# Binder design review: a DUF4365 protein from Faecalibacterium prausnitzii

The target is a DUF4365 domain-containing protein from *Faecalibacterium prausnitzii*, and the sequence used may be just one domain of it.

Target sequence: MARIYPHVVETKSKNCIRSRIDSFGEKGDYLYRELTERDYGIDGIVECFENGVPTGKIAFVQIKGTSKTIIPQKNKPVVSCVGISKSNLQYAKQNRIPVILLYVSLQDPCPIYYADLRKVAQRVRIKEDAETVTIHIPEDNCTTNDISGIIDMIYAYYL

Starting minibinder, 87 residues: MVTEEDLYARADEVLDRGISSWSDADLGFLFAVVIQANTGTPRALRLLRRLRRLAEQIPDPAERERLQAAIDLIERVARRARRRRAQ

Predicted starting complex, target first:
């Protein structure tokens, strides 16, 4: 129980996200399509349907996993997700398709913290010489099985 | 029920208006049609090629590259979705 290799954490996190999206809603409402090659940190694509018809409301998904419990800061109602690539954040900032960060803990109950990286990138100061950035996610942007908040975030992007 | 031909007609309408007129949902719709159409048919290939030609016309190199990369990602997704259905 001591150590979990990073690739195991990554695999388990991706499986968690796929399972939650695939099981949510009525059959065929939401599809998660995984990418085997990660461009700009994108792990997959969420596609939203209504009555079997594509809505055009899609989102690119970036998954960051941890084997640790995610603990909100005491001074602010946020959690910190470290190690987000600067170049991936810059891609999300200017992309016309929303990029949703899913920060998942493998500790029970396996919570998922979610953020719209385009909006986050507009508020984050990126140091010239840094390769990574820490993202702060509101603690209320959190779910375990009911991903309606993530779906609402996608839909809101296209309003 | 919406037919495949209806999806292509709607996609052509979006493409006809030109990139400057696209909402973000228009772009998402074009991507959804590419994924659903399976890039193995002549009609889907024509749609994809037209989309790529319009992306090439974007004057800002950074914006052009980002859209081209997104199109590449979508094409890979479409190919993978086809294989999963065949299994």

The target's site combines hydrophobic strand residues (Ile45, Ile58, Phe60), charged strand residues (Arg33, Glu47), loops carrying Asp39, Pro54 and Arg96, and helical residues including Tyr91 and Tyr158. The binder meets it mainly through helices 2 and 4.

All structures and effects on binding here are a prediction model's estimates, and none has been measured. Each design makes one replacement in the current lead, the best binder so far, which is initially the starting sequence.

## 1. p.Val77Thr

With p.Val77Thr, the design comes out far behind the starting binder in the prediction, and no reliable bound arrangement emerges. Val77, in helix 4, rests against the target's Arg33, Leu35 and Ile45. Threonine has nearly the same shape but trades a methyl for a hydroxyl, which is probably costly to bury in this largely nonpolar spot.

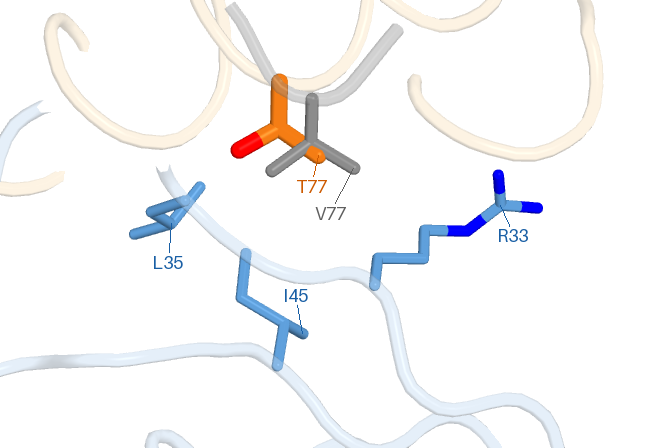
Binder p.Val77Thr beside target Arg33, Leu35 and Ile45, with the old side chain gray, the new one orange and target residues blue. In every panel, a dashed line is a polar contact in that particular model; the text counts only contacts that most of the models share.

## 2. p.Ala70Ser

The replacement p.Ala70Ser comes out ahead in the prediction and becomes the current lead. Ala70, in helix 4, lies against the target's Phe60. Serine keeps that contact and adds a hydrogen bond to the target's Tyr91. The likely advantage is a hydroxyl that finds a partner while taking little extra room.

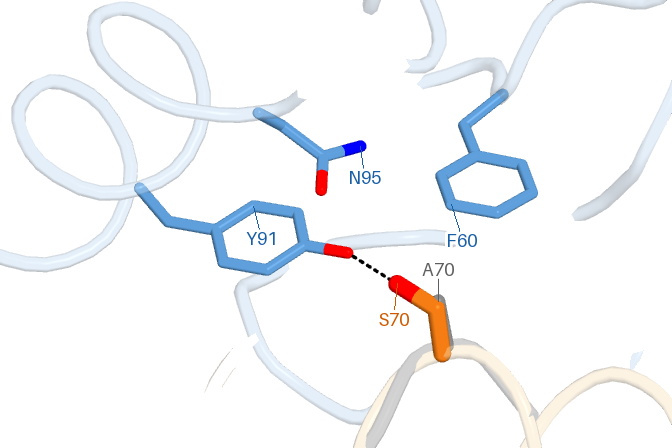
Binder p.Ala70Ser with target Phe60, Tyr91 and Asn95.

## 3. p.Leu73Phe

Introducing p.Leu73Phe puts the design behind in the prediction. Leu73, in helix 4, nestles among the target's Leu35, Ile42, Ile45 and Phe60; phenylalanine loses Ile45 and reaches Asp39. Some contacts form elsewhere, including a salt bridge from binder Arg80 to target Glu37, but hydrogen bonds to the target's Arg96 and Gln94 disappear. The larger ring may shift how the whole binder sits.

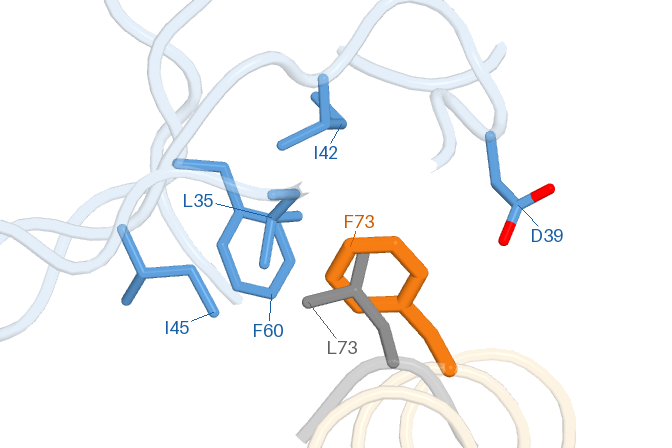
Binder p.Leu73Phe with target Leu35, Asp39, Ile42, Ile45 and Phe60.

## 4. p.Ile35Met

The p.Ile35Met design comes out ahead in the prediction and takes over as the current lead. Ile35, in helix 2, touches the target's Arg33 and Glu47. Methionine keeps both, reaches Ile45 and gains a backbone hydrogen bond to Arg33, while binder Phe29 meets target Pro54. A hydrophobic side chain without isoleucine's branch next to the backbone may settle more easily into this helical position.

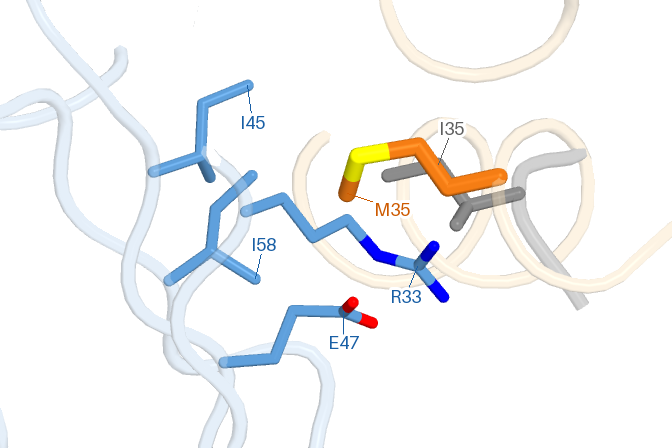
Binder p.Ile35Met with target Arg33, Ile45, Glu47 and Ile58.

## 5. p.Ser20Arg

For p.Ser20Arg, the prediction is about level with the current lead, so serine stays. Neither side chain makes a lasting target contact from this binder loop, which probably explains the indifference to size and charge. Binder Leu73 loses contact with target Leu35 at no evident cost.

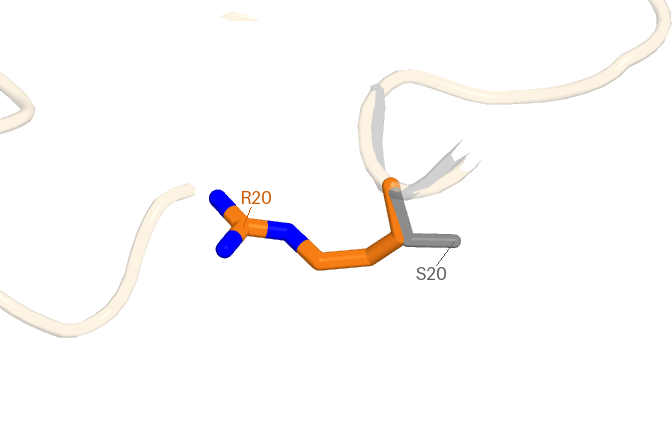
Binder p.Ser20Arg, with no target residue near enough to draw.

## 6. p.Met35Leu

The replacement p.Met35Leu roughly ties in the prediction and is not kept. Leucine preserves the backbone hydrogen bond to the target's Arg33 and the packing against Arg33 and Glu47, but misses Ile45. Elsewhere, binder Asp24 gains a salt bridge to target Arg118, and binder Phe29 leaves target Pro54. Reaching Ile45 therefore seems unlikely to be the whole reason for methionine's earlier gain.

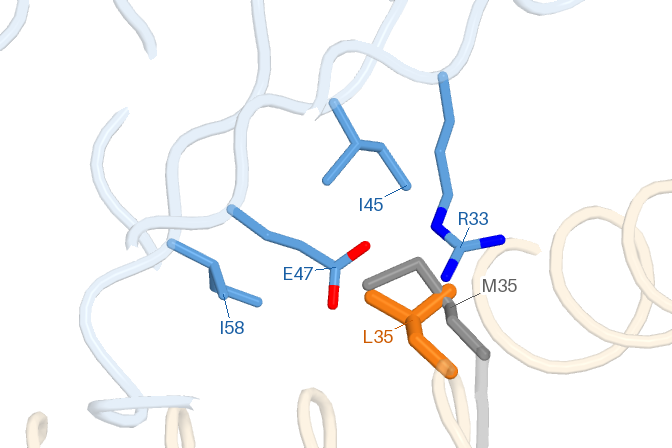
Binder p.Met35Leu with target Arg33, Ile45, Glu47 and Ile58.

## 7. p.Phe31Trp

Making p.Phe31Trp leaves the design far behind in the prediction, without a dependable placement on the target. Phe31, in helix 2, sits against the target's Ile58 and Ile97. These aliphatic side chains suit an aromatic partner, but tryptophan's double ring is probably too large for the space.

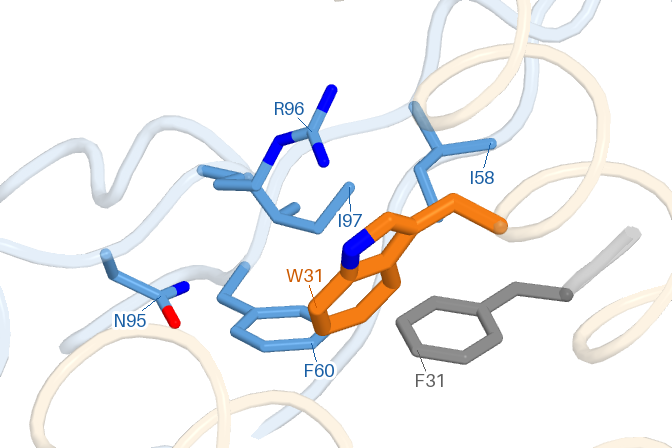
Binder p.Phe31Trp, overlaid on the earlier design's pose, with target Ile58, Phe60 and Ile97.

## 8. p.Ala81Lys

With p.Ala81Lys, the prediction hardly moves, and alanine stays. Ala81, in helix 4, only grazes the target's Arg33. Lysine brings a second positive charge close to that arginine, but its flexible chain may let the charge escape into solvent at the edge of the interface.

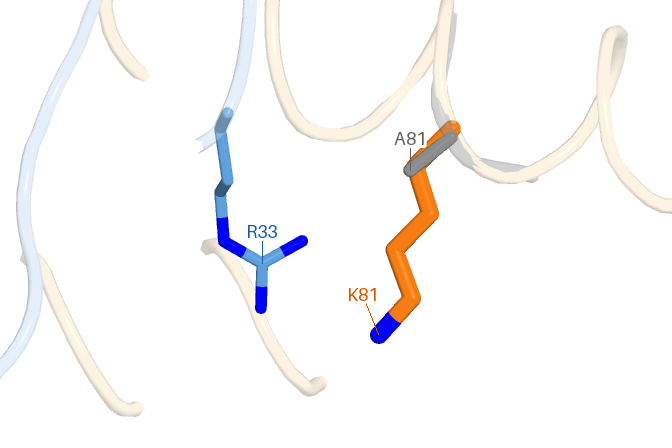
Binder p.Ala81Lys with target Arg33.

## 9. p.Asp24Tyr

The p.Asp24Tyr design comes out far behind in the prediction. Asp24, in helix 2, contacts the target's Arg96, Tyr157 and Tyr158, with a salt bridge to Arg96 and a hydrogen bond to Tyr157. Tyrosine still touches Arg96 and Tyr158 but forfeits both bonds, and binder Ser23 loses its backbone hydrogen bond to Arg96.

Tyr24 does hydrogen-bond to target Arg118, and binder Glu63 pairs with Arg96, yet these apparently cannot substitute for a compact acidic group here.

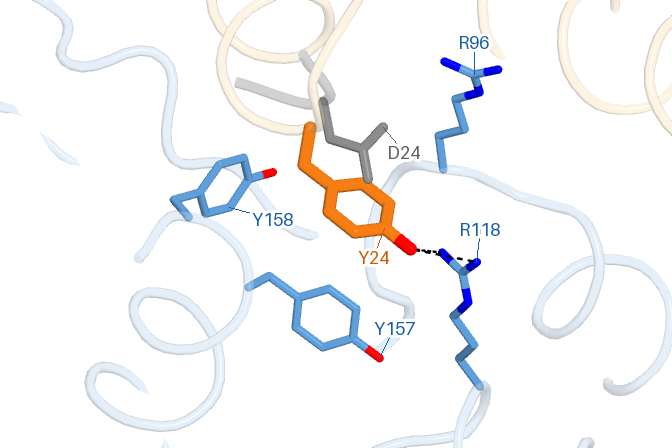
Binder p.Asp24Tyr with target Arg96, Arg118, Tyr157 and Tyr158.

## 10. p.Gln36Met

The replacement p.Gln36Met runs about even in the prediction and is set aside. Gln36, in helix 2, hydrogen-bonds to the target's Glu47 and leans on Phe49, whereas methionine merely brushes Arg33 and Pro54. Binder Met35 gains target Ile58, among other small shifts. Either glutamine's hydrogen bond contributes little or the shifts offset its loss.

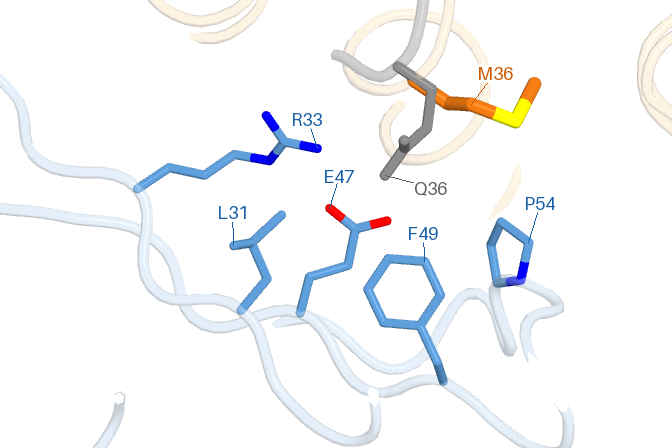
Binder p.Gln36Met with target Arg33, Glu47, Phe49 and Pro54.

## 11. p.Met35Gln

After p.Met35Gln, the design falls far behind in the prediction, and the model finds no convincing complex. Methionine lies against the target's Arg33, Ile45 and Glu47. Glutamine is similar in length but ends in a polar amide. Given that leucine is tolerated, this position appears to need hydrophobic character despite its charged neighbors.

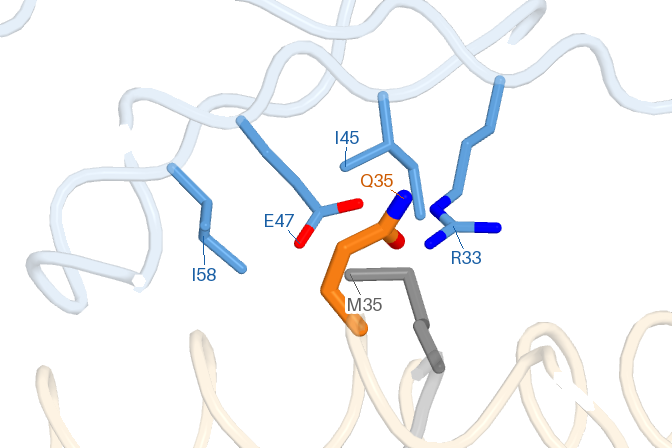
Binder p.Met35Gln, overlaid on the earlier design's pose, with target Arg33, Ile45, Glu47 and Ile58.

## 12. p.Ala25Leu

The design carrying p.Ala25Leu comes out ahead in the prediction and is the new current lead. Ala25, in helix 2, touches only the target's Tyr158; leucine keeps that contact and extends to Gly56 and Lys57. Binder Met35 also gains target Ile58, while binder Phe29 leaves target Pro54. The larger nonpolar side chain plausibly fills space that alanine leaves open.

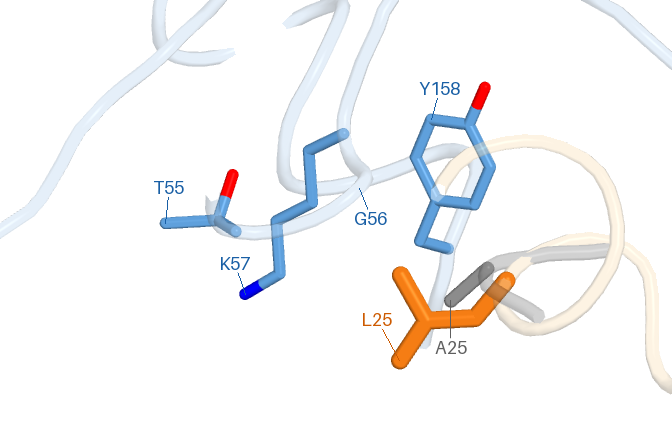
Binder p.Ala25Leu with target Thr55, Gly56, Lys57 and Tyr158.

## 13. p.Ala32Ser

Adding p.Ala32Ser makes little difference in the prediction, so it is not carried forward. Ala32, in helix 2, is in faint contact with the target's Glu47, Pro54, Gly56 and Ile58. Serine forms a hydrogen bond to Glu47, but binder Met35 loses target Ile58. The new bond may only repay that loss and the cost of taking the hydroxyl out of water.

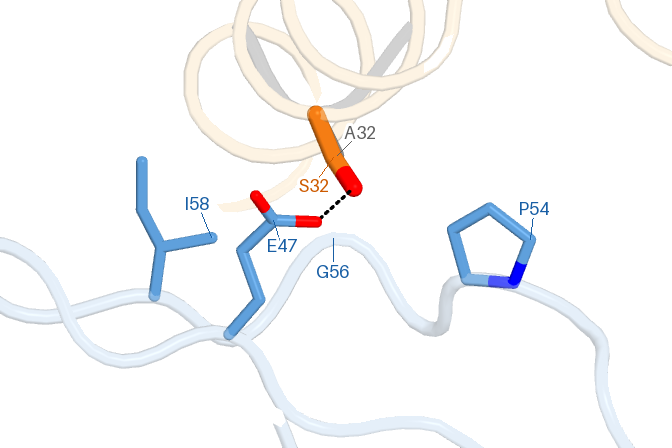
Binder p.Ala32Ser with target Glu47, Pro54, Gly56 and Ile58.

## 14. p.Met35Leu

Now alongside Leu25, p.Met35Leu again draws level in the prediction, and methionine stays. Leucine retains the target's Arg33 and Glu47, including the backbone hydrogen bond to Arg33, but reaches neither Ile45 nor Ile58. Hydrogen bonds from binder Arg66 to target Gln94 and from binder Ser70 to target Asn95 also lapse. The contacts do not explain why these losses cost so little.

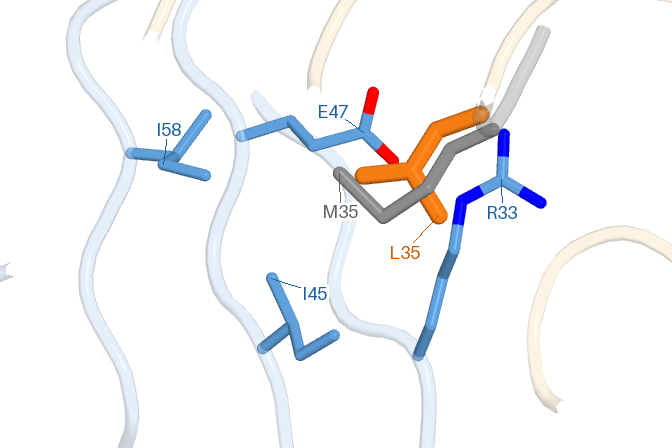
Binder p.Met35Leu in the Leu25 background, with target Arg33, Ile45, Glu47 and Ile58.

## 15. p.Gly28Asp

In the prediction, p.Gly28Asp comes out far behind, with no trustworthy binding mode. Gly28, in helix 2, lightly touches the target's Gly56, Ile58 and Ile97. Aspartate probably forces both bulk and charge into a tight, nonpolar gap, although this replacement cannot separate the two effects.

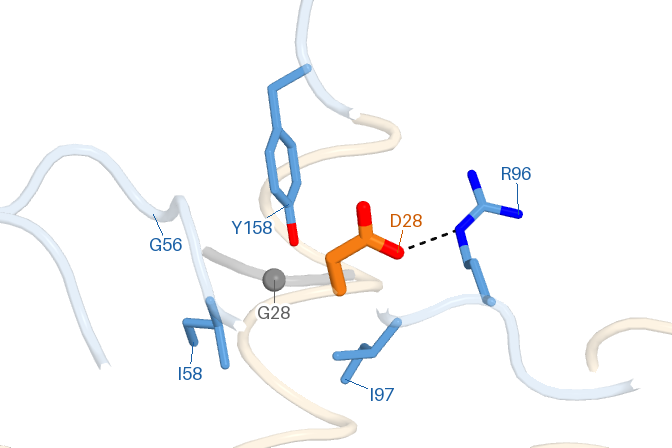
Binder p.Gly28Asp, overlaid for comparison of the side chains, with target Gly56, Ile58, Arg96 and Ile97.

## 16. p.Trp22Leu

The p.Trp22Leu design keeps pace with the current lead in the prediction but does not displace it. This binder loop residue hydrogen-bonds to the target's Arg96 through the backbone, and leucine does the same, so the ring seems dispensable for that contact. Binder Met35 loses target Ile58 without apparent penalty.

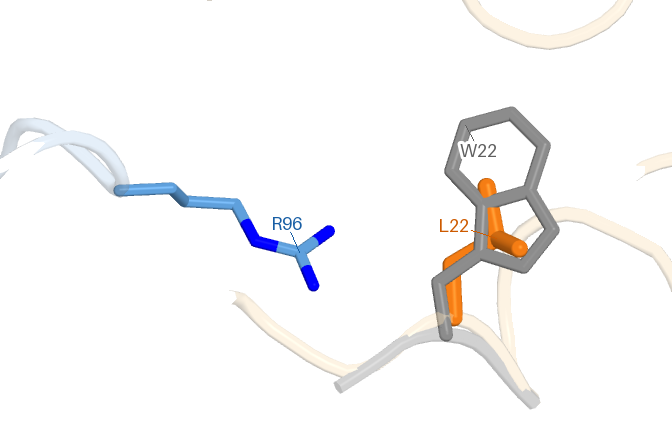
Binder p.Trp22Leu with target Arg96.

## 17. p.Leu73Ala

With p.Leu73Ala, the design lands far behind in the prediction. In the current lead, Leu73 presses against the target's Ile42 and Phe60. Alanine loses both and touches only Leu35, and binder Arg66 loses its hydrogen bond to the backbone of target Gln94. Together with the phenylalanine result, this suggests a pocket that needs filling and best fits a medium-sized aliphatic side chain.

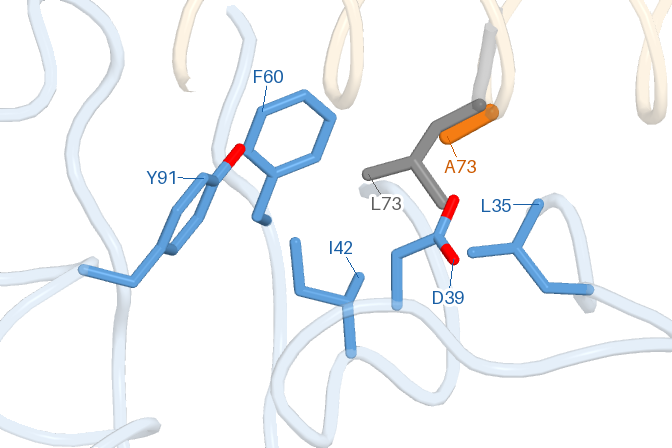
Binder p.Leu73Ala with target Leu35, Asp39, Ile42, Phe60 and Tyr91.

## 18. p.Ser70Phe

The replacement p.Ser70Phe comes out far behind in the prediction, leaving the binder's placement uncertain. Ser70 sits against the target's Phe60 and hydrogen-bonds to Tyr91 and Asn95. Phenylalanine can make neither bond. Since alanine also lacks them yet supports a modelled complex, crowding is the likelier cause of so large a drop.

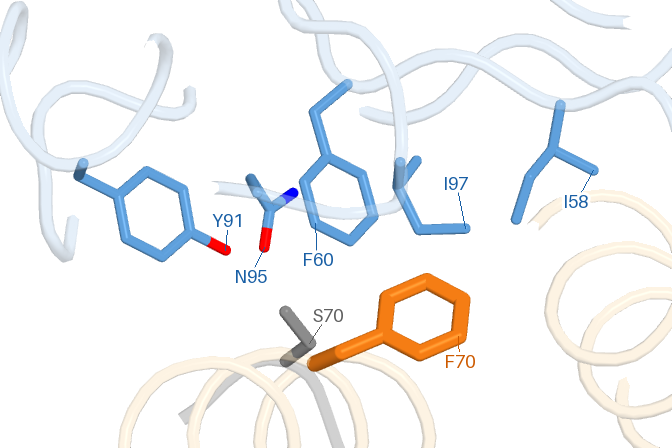
Binder p.Ser70Phe, overlaid on the earlier design's pose, with target Phe60, Tyr91 and Asn95.

## The resulting binder

The best design overall is design 12, which carries p.Ala70Ser, p.Ile35Met and p.Ala25Leu. It comes out far ahead of the starting binder in the prediction, and its interface is modelled with confidence.

Final sequence: MVTEEDLYARADEVLDRGISSWSDLDLGFLFAVVMQANTGTPRALRLLRRLRRLAEQIPDPAERERLQASIDLIERVARRARRRRAQ

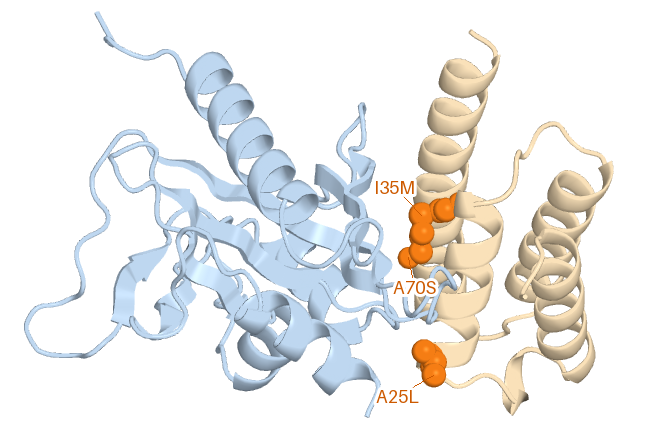
The final complex, with the target pale blue, the binder pale orange and the side chains that differ from the start as orange spheres.

## What this target wants

The predictions favor a closely fitted hydrophobic center. Binder Phe31 covers target Ile58 and Ile97, binder Leu73 meets target Ile42 and Phe60, and binder Val77 rests on target Arg33, Leu35 and Ile45. Binder position 35 does about equally well with methionine or leucine, and position 25 benefits from a leucine reaching target Gly56, Lys57 and Tyr158.

The favored polar side chains are small and well partnered: binder Asp24 with target Arg96 and Tyr157, and binder Ser70 with target Tyr91 and Asn95. An extra hydrogen bond alone is no assurance of a predicted gain, as binder Ser32 shows. Binder positions 20, 22, 32, 36 and 81 each tolerate the one replacement tried.

On the binder, the predictions argue against polar side chains at 35 and 77, aspartate in place of Gly28, tryptophan at 31, bulky aromatics at 24 and 70, and either shrinking or enlarging Leu73.